The target was a DUF3303 domain-containing protein from the Terrabacteria group, or possibly one domain of it: MIVHYMFQIHPDQKERAKDELRRLKTVVQKHGGRNFKYYASTTSGTPNRLFIYEIDKLAHFDTLSTDPDFRAVKLDSLYTDATGTTWAEVPL

The starting design was a 69-residue minibinder: SREVLRRIRGRLREFFREYLRARARLREVGEEEEEEREDISDTISFLRFPMSFIGSIYRSEAAALAASS

In silico complex, binder last:
């Protein structure tokens, strides 16, 4: 399944946001996350950032929640709103 | 599964309890104790991302489970 995390940042926070996402990526990998992608919107809309990765099970979020390295991520200090969701593939 | 969603809900409740305790502690600490106030403020900041990230995932999955029952 796919994890989507969308958020809005101020332009002057671009580098700090990447730093926090590297920290998030590292701890997510410890708990079974893979195939990380980070995108910026090509329009002036909101949200203007997307972080996406793959997991096998929702148990990922239970184990992630127990890791102090996860608590150390400060991405929320850089954005005004954020939305997380998961996606299951529907075969065509 | 329902068991996994219950465990995630439990993690969120733990985060909320810690958050509320830290806020209550901050109200009790005097202005002259600046170092302790900063420590409590740091604790609050360490809880905001987990509650936001896990909270939005949990709400999405809980809504899907409720709709399927």
């Amino acid at each position: 399944m796919i994890v989507h995390y969308m958020f809005q940042i101020h332009p002057d926070q671009k580098e700090r946001a990447k730093d926090e996402l590297r920290r998030l990526k590292t701890v997510v990998q410890k708990h079974g996350g893979r195939n990380f992608k980070y995108y910026a919107s090509t329009t002036s809309g909101t949200p203007n950032r997307l972080f996406i990765y793959e997991i096998d099970k929702l148990a990922h979020f239970d184990t992630l929640s127990t890791d102090p390295d996860f608590r150390a991520v400060k991405l929320d200090s850089l954005y005004t709103d954020a939305t997380g969701t998961t996606w299951a593939e529907v075969p065509l | 599964s329902r068991e996994v969603l219950r465990r995630i809900r439990g993690r969120l409740r733990e985060f909320f309890r810690e958050y509320l305790r830290a806020r209550a502690r901050l109200r009790e600490v005097g202005e002259e104790e600046e170092e302790e106030r900063e420590d409590i403020s740091d604790t609050i900041s360490f809880l905001r991302f987990p509650m936001s990230f896990i909270g939005s995932i949990y709400r999405s999955e809980a809504a899907a489970l409720a709709a399927s029952s």

The site on the target comprised a helical stretch from Leu58 to Ala72, an adjoining segment containing Lys74 and Asp76, and strands bearing Tyr5 and Gly84 to Thr86. The binder met it with two helices. All structures and binding outcomes here were computed, and none was measured in an assay. Each design was compared with the best so far, termed the reference. Mutated residues belong to the binder, and the partners they contact belong to the target.

The first design, S45K+F49Y, altered the second helix, where Ser45 hydrogen-bonded to Lys74 and Phe49 lay among Tyr5, Leu24, Phe70, Val73, Leu75 and Asp76. Predicted binding suffered, and no reliable bound arrangement emerged. A lysine facing Lys74 or a hydroxyl in a largely nonpolar pocket could each have been responsible.

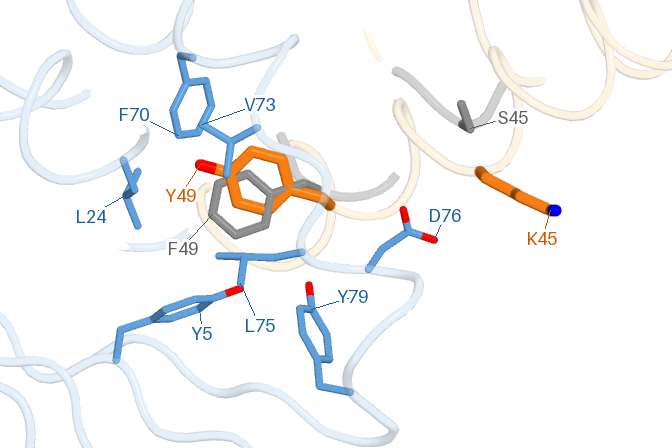
F49Y and S45K near target Tyr5, Phe70 and Leu75, with old side chains gray, new ones orange and target residues blue. Throughout, dashed lines are the polar contacts of just the one model drawn; the text goes by what most predictions agree on, which may be fewer bonds.

In F46A+S52N, on the same helix, Phe46 had rested on Ala72 and Lys74, and Ser52 had hydrogen-bonded to Tyr5 and Tyr79. The change helped predicted binding, and this design became the reference. Ala46 only grazed Arg71, while Asn52 hydrogen-bonded to Asp76. An amide suits a carboxylate partner, but neither mutation could be credited separately.

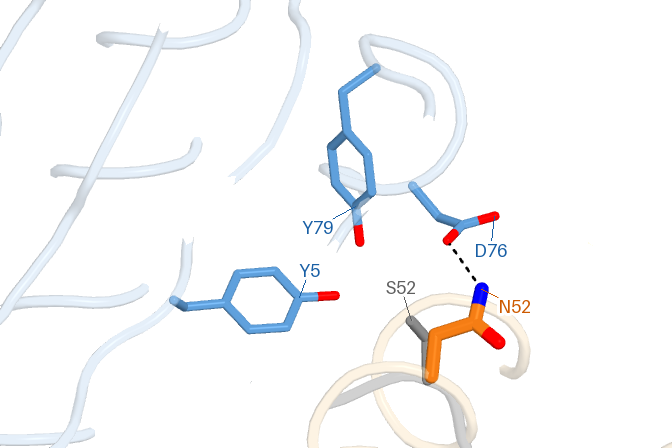
S52N with target Tyr5, Asp76 and Tyr79.

I54M replaced a second-helix isoleucine lying against Phe61 and Phe70. Carrying it, the binder was predicted to bind less well than the reference. Methionine kept both partners, so the contacts did not explain the loss.

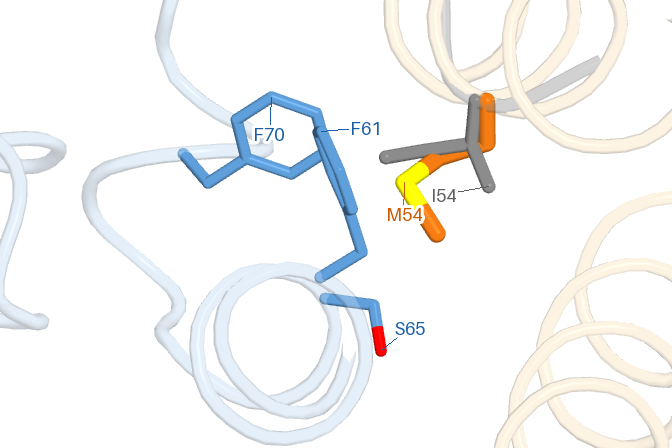
I54M with target Phe61, Ser65 and Phe70.

I8L concerned the first helix, where Ile8 touched Leu58, Phe61 and Asp62. Modelled binding suffered. Leucine no longer reached Leu58, although binder Ile54 gained Ser65. The altered branching may have fitted less well in this setting.

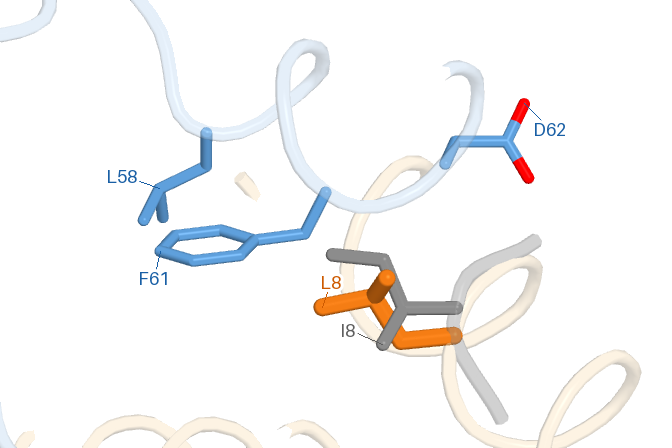
I8L with target Leu58, Phe61 and Asp62.

I57T changed a second-helix residue that spanned Phe61 and the strand from Gly84 to Thr86. The mutation hurt predicted binding. Threonine retained only Phe61, suggesting that a larger nonpolar side chain was needed to reach the strand.

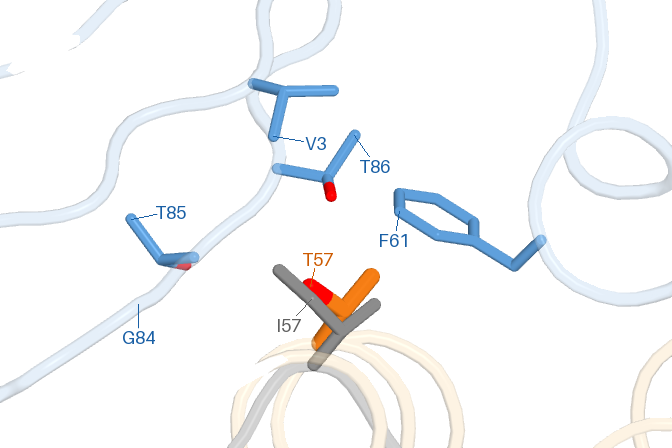
I57T with target Phe61 and Gly84 to Thr86.

One turn further along, S60A removed a hydroxyl that hydrogen-bonded to Thr85. The binder's predicted binding was essentially unchanged, and the reference was kept. Alanine still touched Thr85, so the hydrogen bond apparently contributed little.

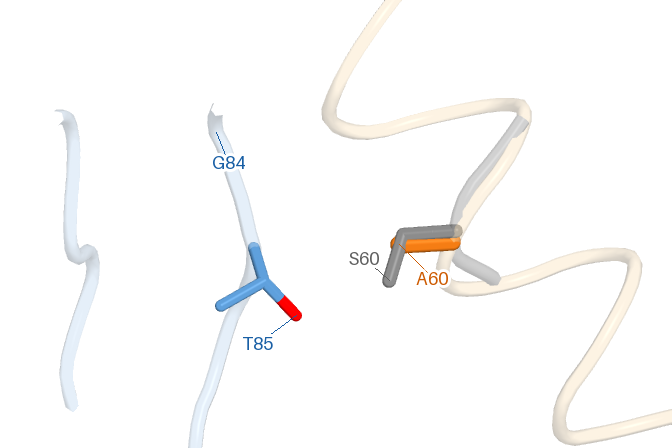
S60A with target Gly84 and Thr85.

F15S+I57A shortened Phe15, which lay against Ser65 and Arg71 from the first helix, and Ile57, which bridged Phe61 and the strand. Computed binding suffered. Ser15 made no stable contact, Ala57 kept only Phe61, and binder Val4, Ile8 and Arg11 each lost a partner. The result was consistent with I57T, although Ser15 may have contributed.

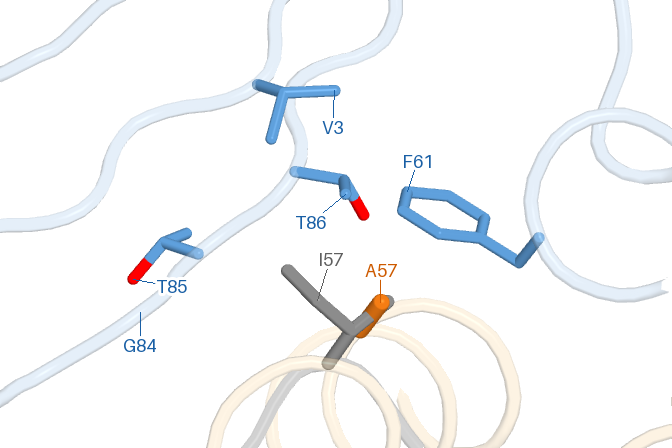
I57A with target Phe61 and Gly84 to Thr86.

R7L+R48A+F53W+S60F affected both helices. Arg7 and Arg48 had formed salt bridges with Asp62 and Asp76 respectively, Ser60 had bonded to Thr85, and Phe53 had been enclosed by Val3, Tyr5, Phe51, Tyr53, Phe61 and Phe70. The change hurt predicted binding severely, leaving no dependable model of the complex. Crowding by tryptophan or loss of charge pairing was plausible, but no cause was isolated.

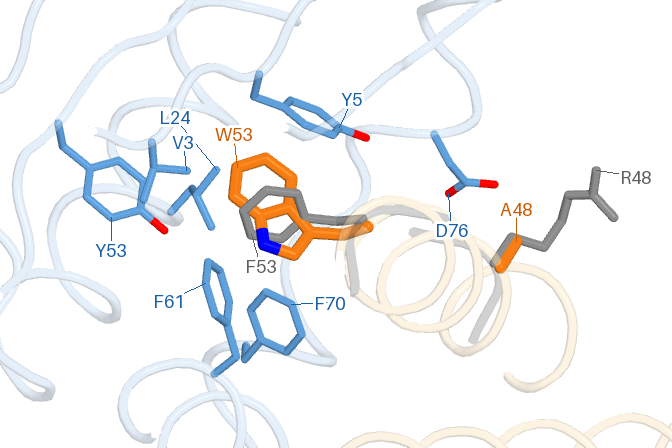
F53W and R48A with target Tyr5, Phe61, Phe70 and Asp76.

In V4F+F15L+P50L+I57T, the original residues had touched Leu58 and Ala59 (Val4), Ser65 and Arg71 (Phe15), Phe70 and Arg71 (Pro50), and Phe61 and the strand (Ile57). This binder was predicted to be greatly impaired and could not be placed with confidence. I57T had been unfavorable alone, and the added bulk at positions 4 and 50 may have compounded the loss.

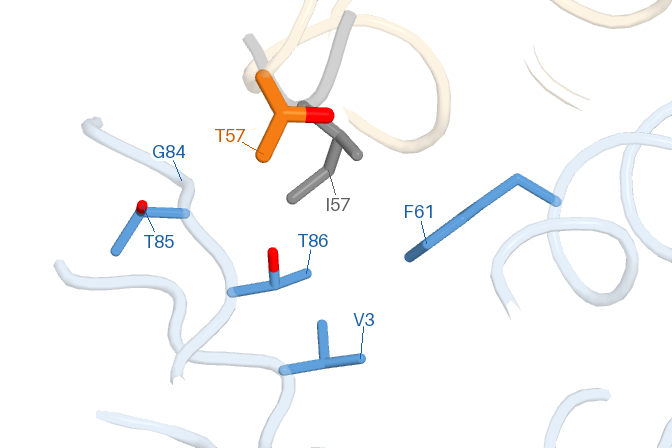
I57T, with the variant laid onto the earlier design's pose, near target Phe61 and Gly84 to Thr86.

I8K introduced a charge where Ile8 met Leu58, Phe61 and Asp62. Predicted binding suffered. Lysine merely brushed Asp62, and binder Arg11 lost its salt bridge to that residue, while other contacts shifted along both helices. The position seemed to need nonpolar contact with Phe61 more than a positive charge.

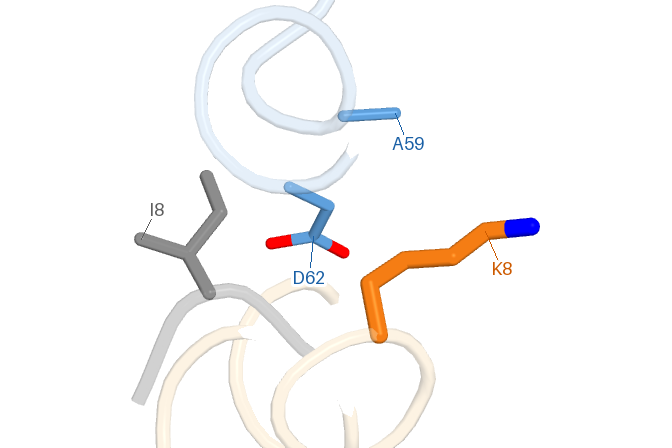
I8K, with the old binder laid onto the new pose, near target Ala59 and Asp62.

R11Y+F49M replaced first-helix Arg11, which paired with Asp62 and touched Ser65 and Thr66, and Phe49, which filled the pocket around Leu24 and Leu75. The change hurt modelled binding greatly, and no credible pose was obtained. Loss of the salt bridge, the pocket-filling ring or both could have accounted for this.

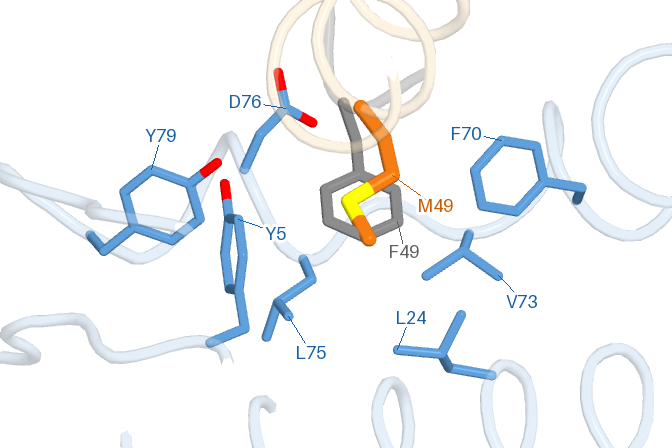
F49M with target Tyr5, Leu24, Phe70 and Leu75.

F15M exchanged the ring lying on Ser65 and Arg71 for a flexible chain. Carrying it, the binder improved in predicted binding and became the reference. Met15 scarcely reached Arg71. Elsewhere, the backbone of binder Phe49 gained a hydrogen bond to Asp76 as Asn52 lost its own. The local contacts offered no clear explanation for the gain.

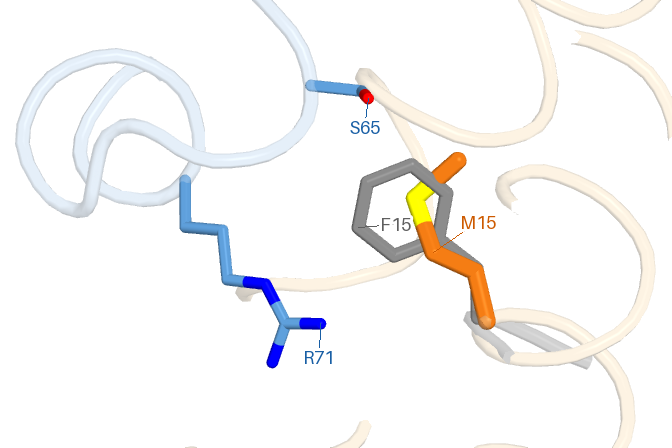
F15M with target Ser65 and Arg71.

R48G removed a second-helix side chain that now leaned on Asp76 without forming a salt bridge. Predicted binding improved, and the mutation was carried forward. Glycine made only marginal contact with Asp76. The arginine was evidently dispensable, and its removal may have eased the approach of the helix.

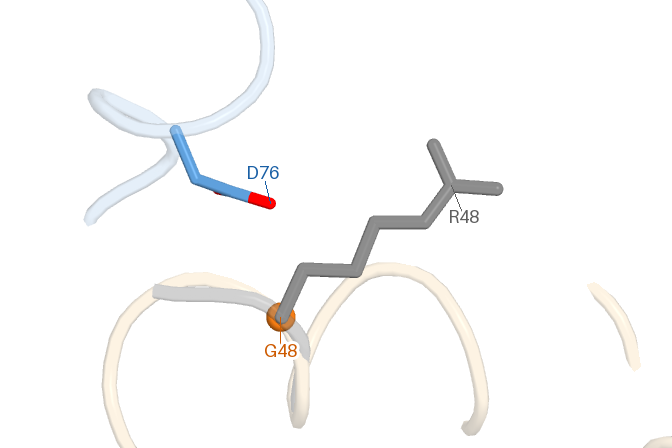
R48G with target Asp76.

M15F restored phenylalanine in place of the methionine that grazed Arg71. The reversal hurt computed binding. Phe15 touched Ser65 and binder Asn52 regained Asp76, but hydrogen bonds from the Phe49 backbone to Asp76 and from Ser56 to the Gly84 backbone disappeared. In this background the ring may have shifted the second helix.

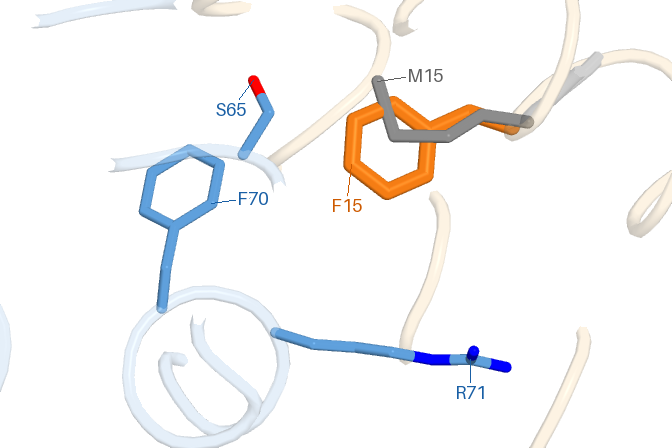
M15F with target Ser65, Phe70 and Arg71.

I8L was then applied to the current reference, in which Ile8 touched Phe61 and Asp62. The resulting binder was impaired in predicted binding. Leucine kept only Phe61, and binder Arg11 lost Ser65 and Thr66. The Phe49 backbone bond to Asp76 also went, and new hydrogen bonds from binder Ser45 and Ser60 apparently did not compensate.

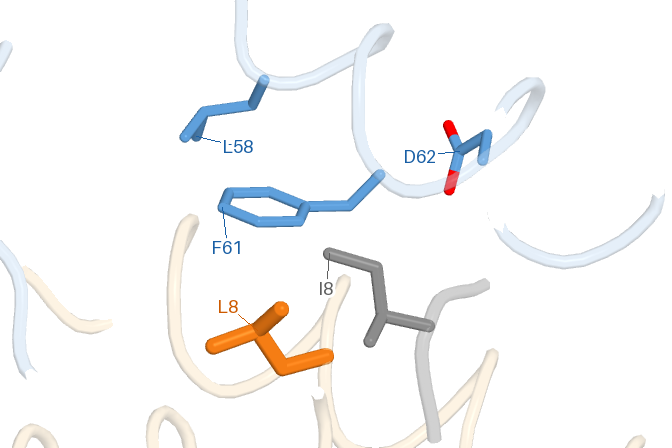
I8L with target Leu58, Phe61 and Asp62.

I8L+R11H+M15F+P50A combined changes in both helices. Ile8 had touched Phe61 and Asp62, Arg11 had paired with Asp62 beside Ser65 and Thr66, Met15 had grazed Arg71, and Pro50 had rested on Phe70 and Arg71. Predicted binding improved, making this design the reference. His11 hydrogen-bonded to both the side chain and backbone of Asp62, Leu8 held Phe61 and Asp62, Phe15 met Ser65 and Arg71, and Ala50 kept Phe70. Binder Asp42 and Ser45 gained contacts with Lys74. Since I8L and M15F had each been unfavorable alone, the gain probably arose from R11H, P50A or an interplay among the mutations. Alanine may, for example, have allowed a more regular helix than proline.

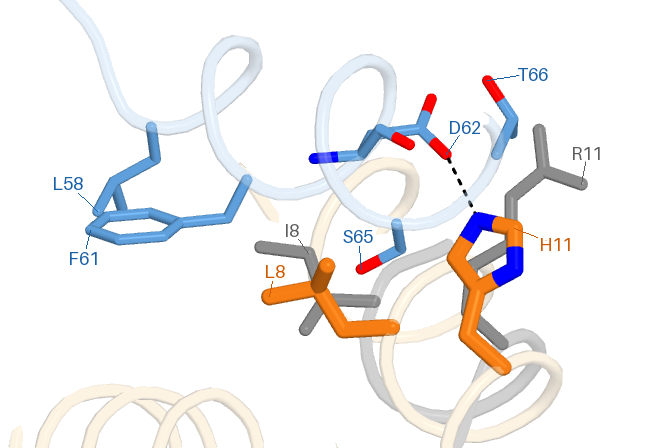
R11H and I8L with target Phe61, Asp62 and Ser65.

S60Q lengthened a residue that now only skimmed Thr85. The change was about neutral for predicted binding and was not retained. Glutamine hydrogen-bonded to Thr85 and Thr86, but polar bonds here may have done little more than replace those to water.

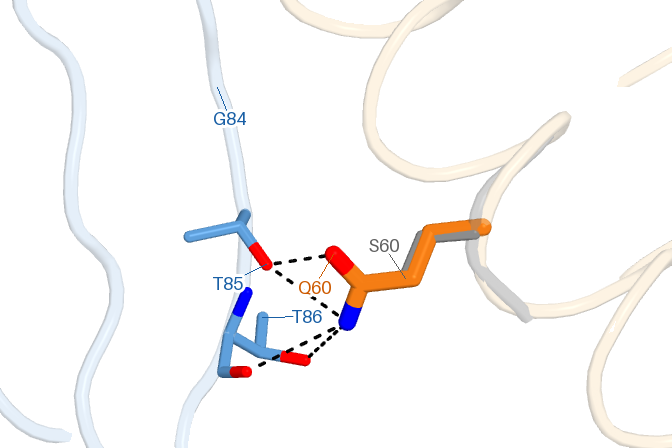
S60Q with target Gly84, Thr85 and Thr86.

L8E+E61Q replaced Leu8, which lay on Phe61 and Asp62, and second-helix Glu61, which touched Leu58 and hydrogen-bonded to Thr86. Relative to the reference, the binder was expected to bind less well. Glu8 bonded to Ser65 and the Asp62 backbone but brought its negative charge close to that of Asp62, while Gln61 lost the bond to Thr86. Either effect could have been costly.

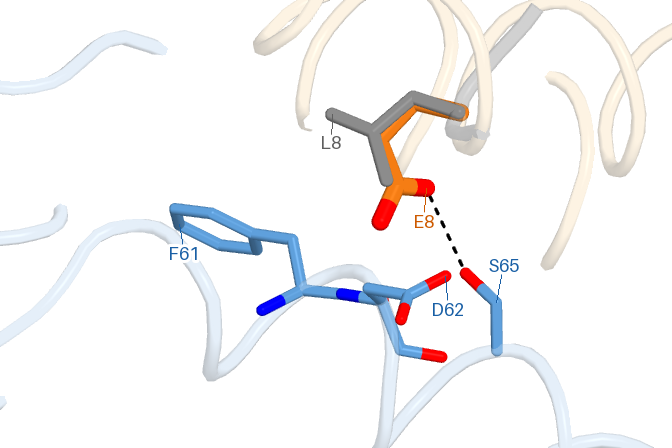
L8E with target Phe61, Asp62 and Ser65.

The best design overall therefore carried I8L+R11H+F46A+R48G+P50A+S52N, with phenylalanine restored at position 15. It was predicted to bind far better than the starting design, through a confidently modelled interface, and had this sequence: SREVLRRLRGHLREFFREYLRARARLREVGEEEEEEREDISDTISALGFAMNFIGSIYRSEAAALAASS

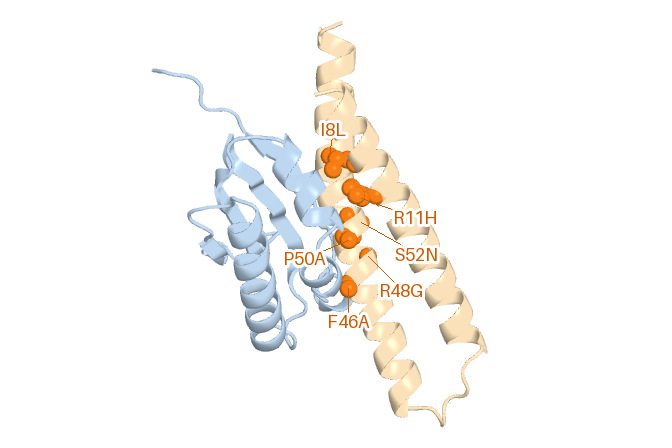
The final complex, with the target pale blue, the binder pale orange and side chains differing from the start shown as orange spheres.

Taken together, the predictions favored a nonpolar core on the binder's second helix: phenylalanine at 49 and 53 in the pocket around target Tyr5 and Phe70, and isoleucine at 54 and 57 against target Phe61. Methionine at 54 and smaller residues at 57 were disfavored. Every design altering 49 or 53 also fared worse, though always alongside other mutations. Small residues at 46, 48 and 50 accompanied the gains, while binder Ser45 and Asn52 supplied hydrogen bonds around target Lys74 and Asp76.

On the first helix, the predictions favored an aliphatic residue at 8, with charge best avoided there, and arginine at 7 and histidine at 11 as partners for target Asp62. The choice between isoleucine and leucine at 8, like that between methionine and phenylalanine at 15, depended on the accompanying mutations. At position 60, neither removing nor adding hydrogen bonds appreciably changed predicted binding.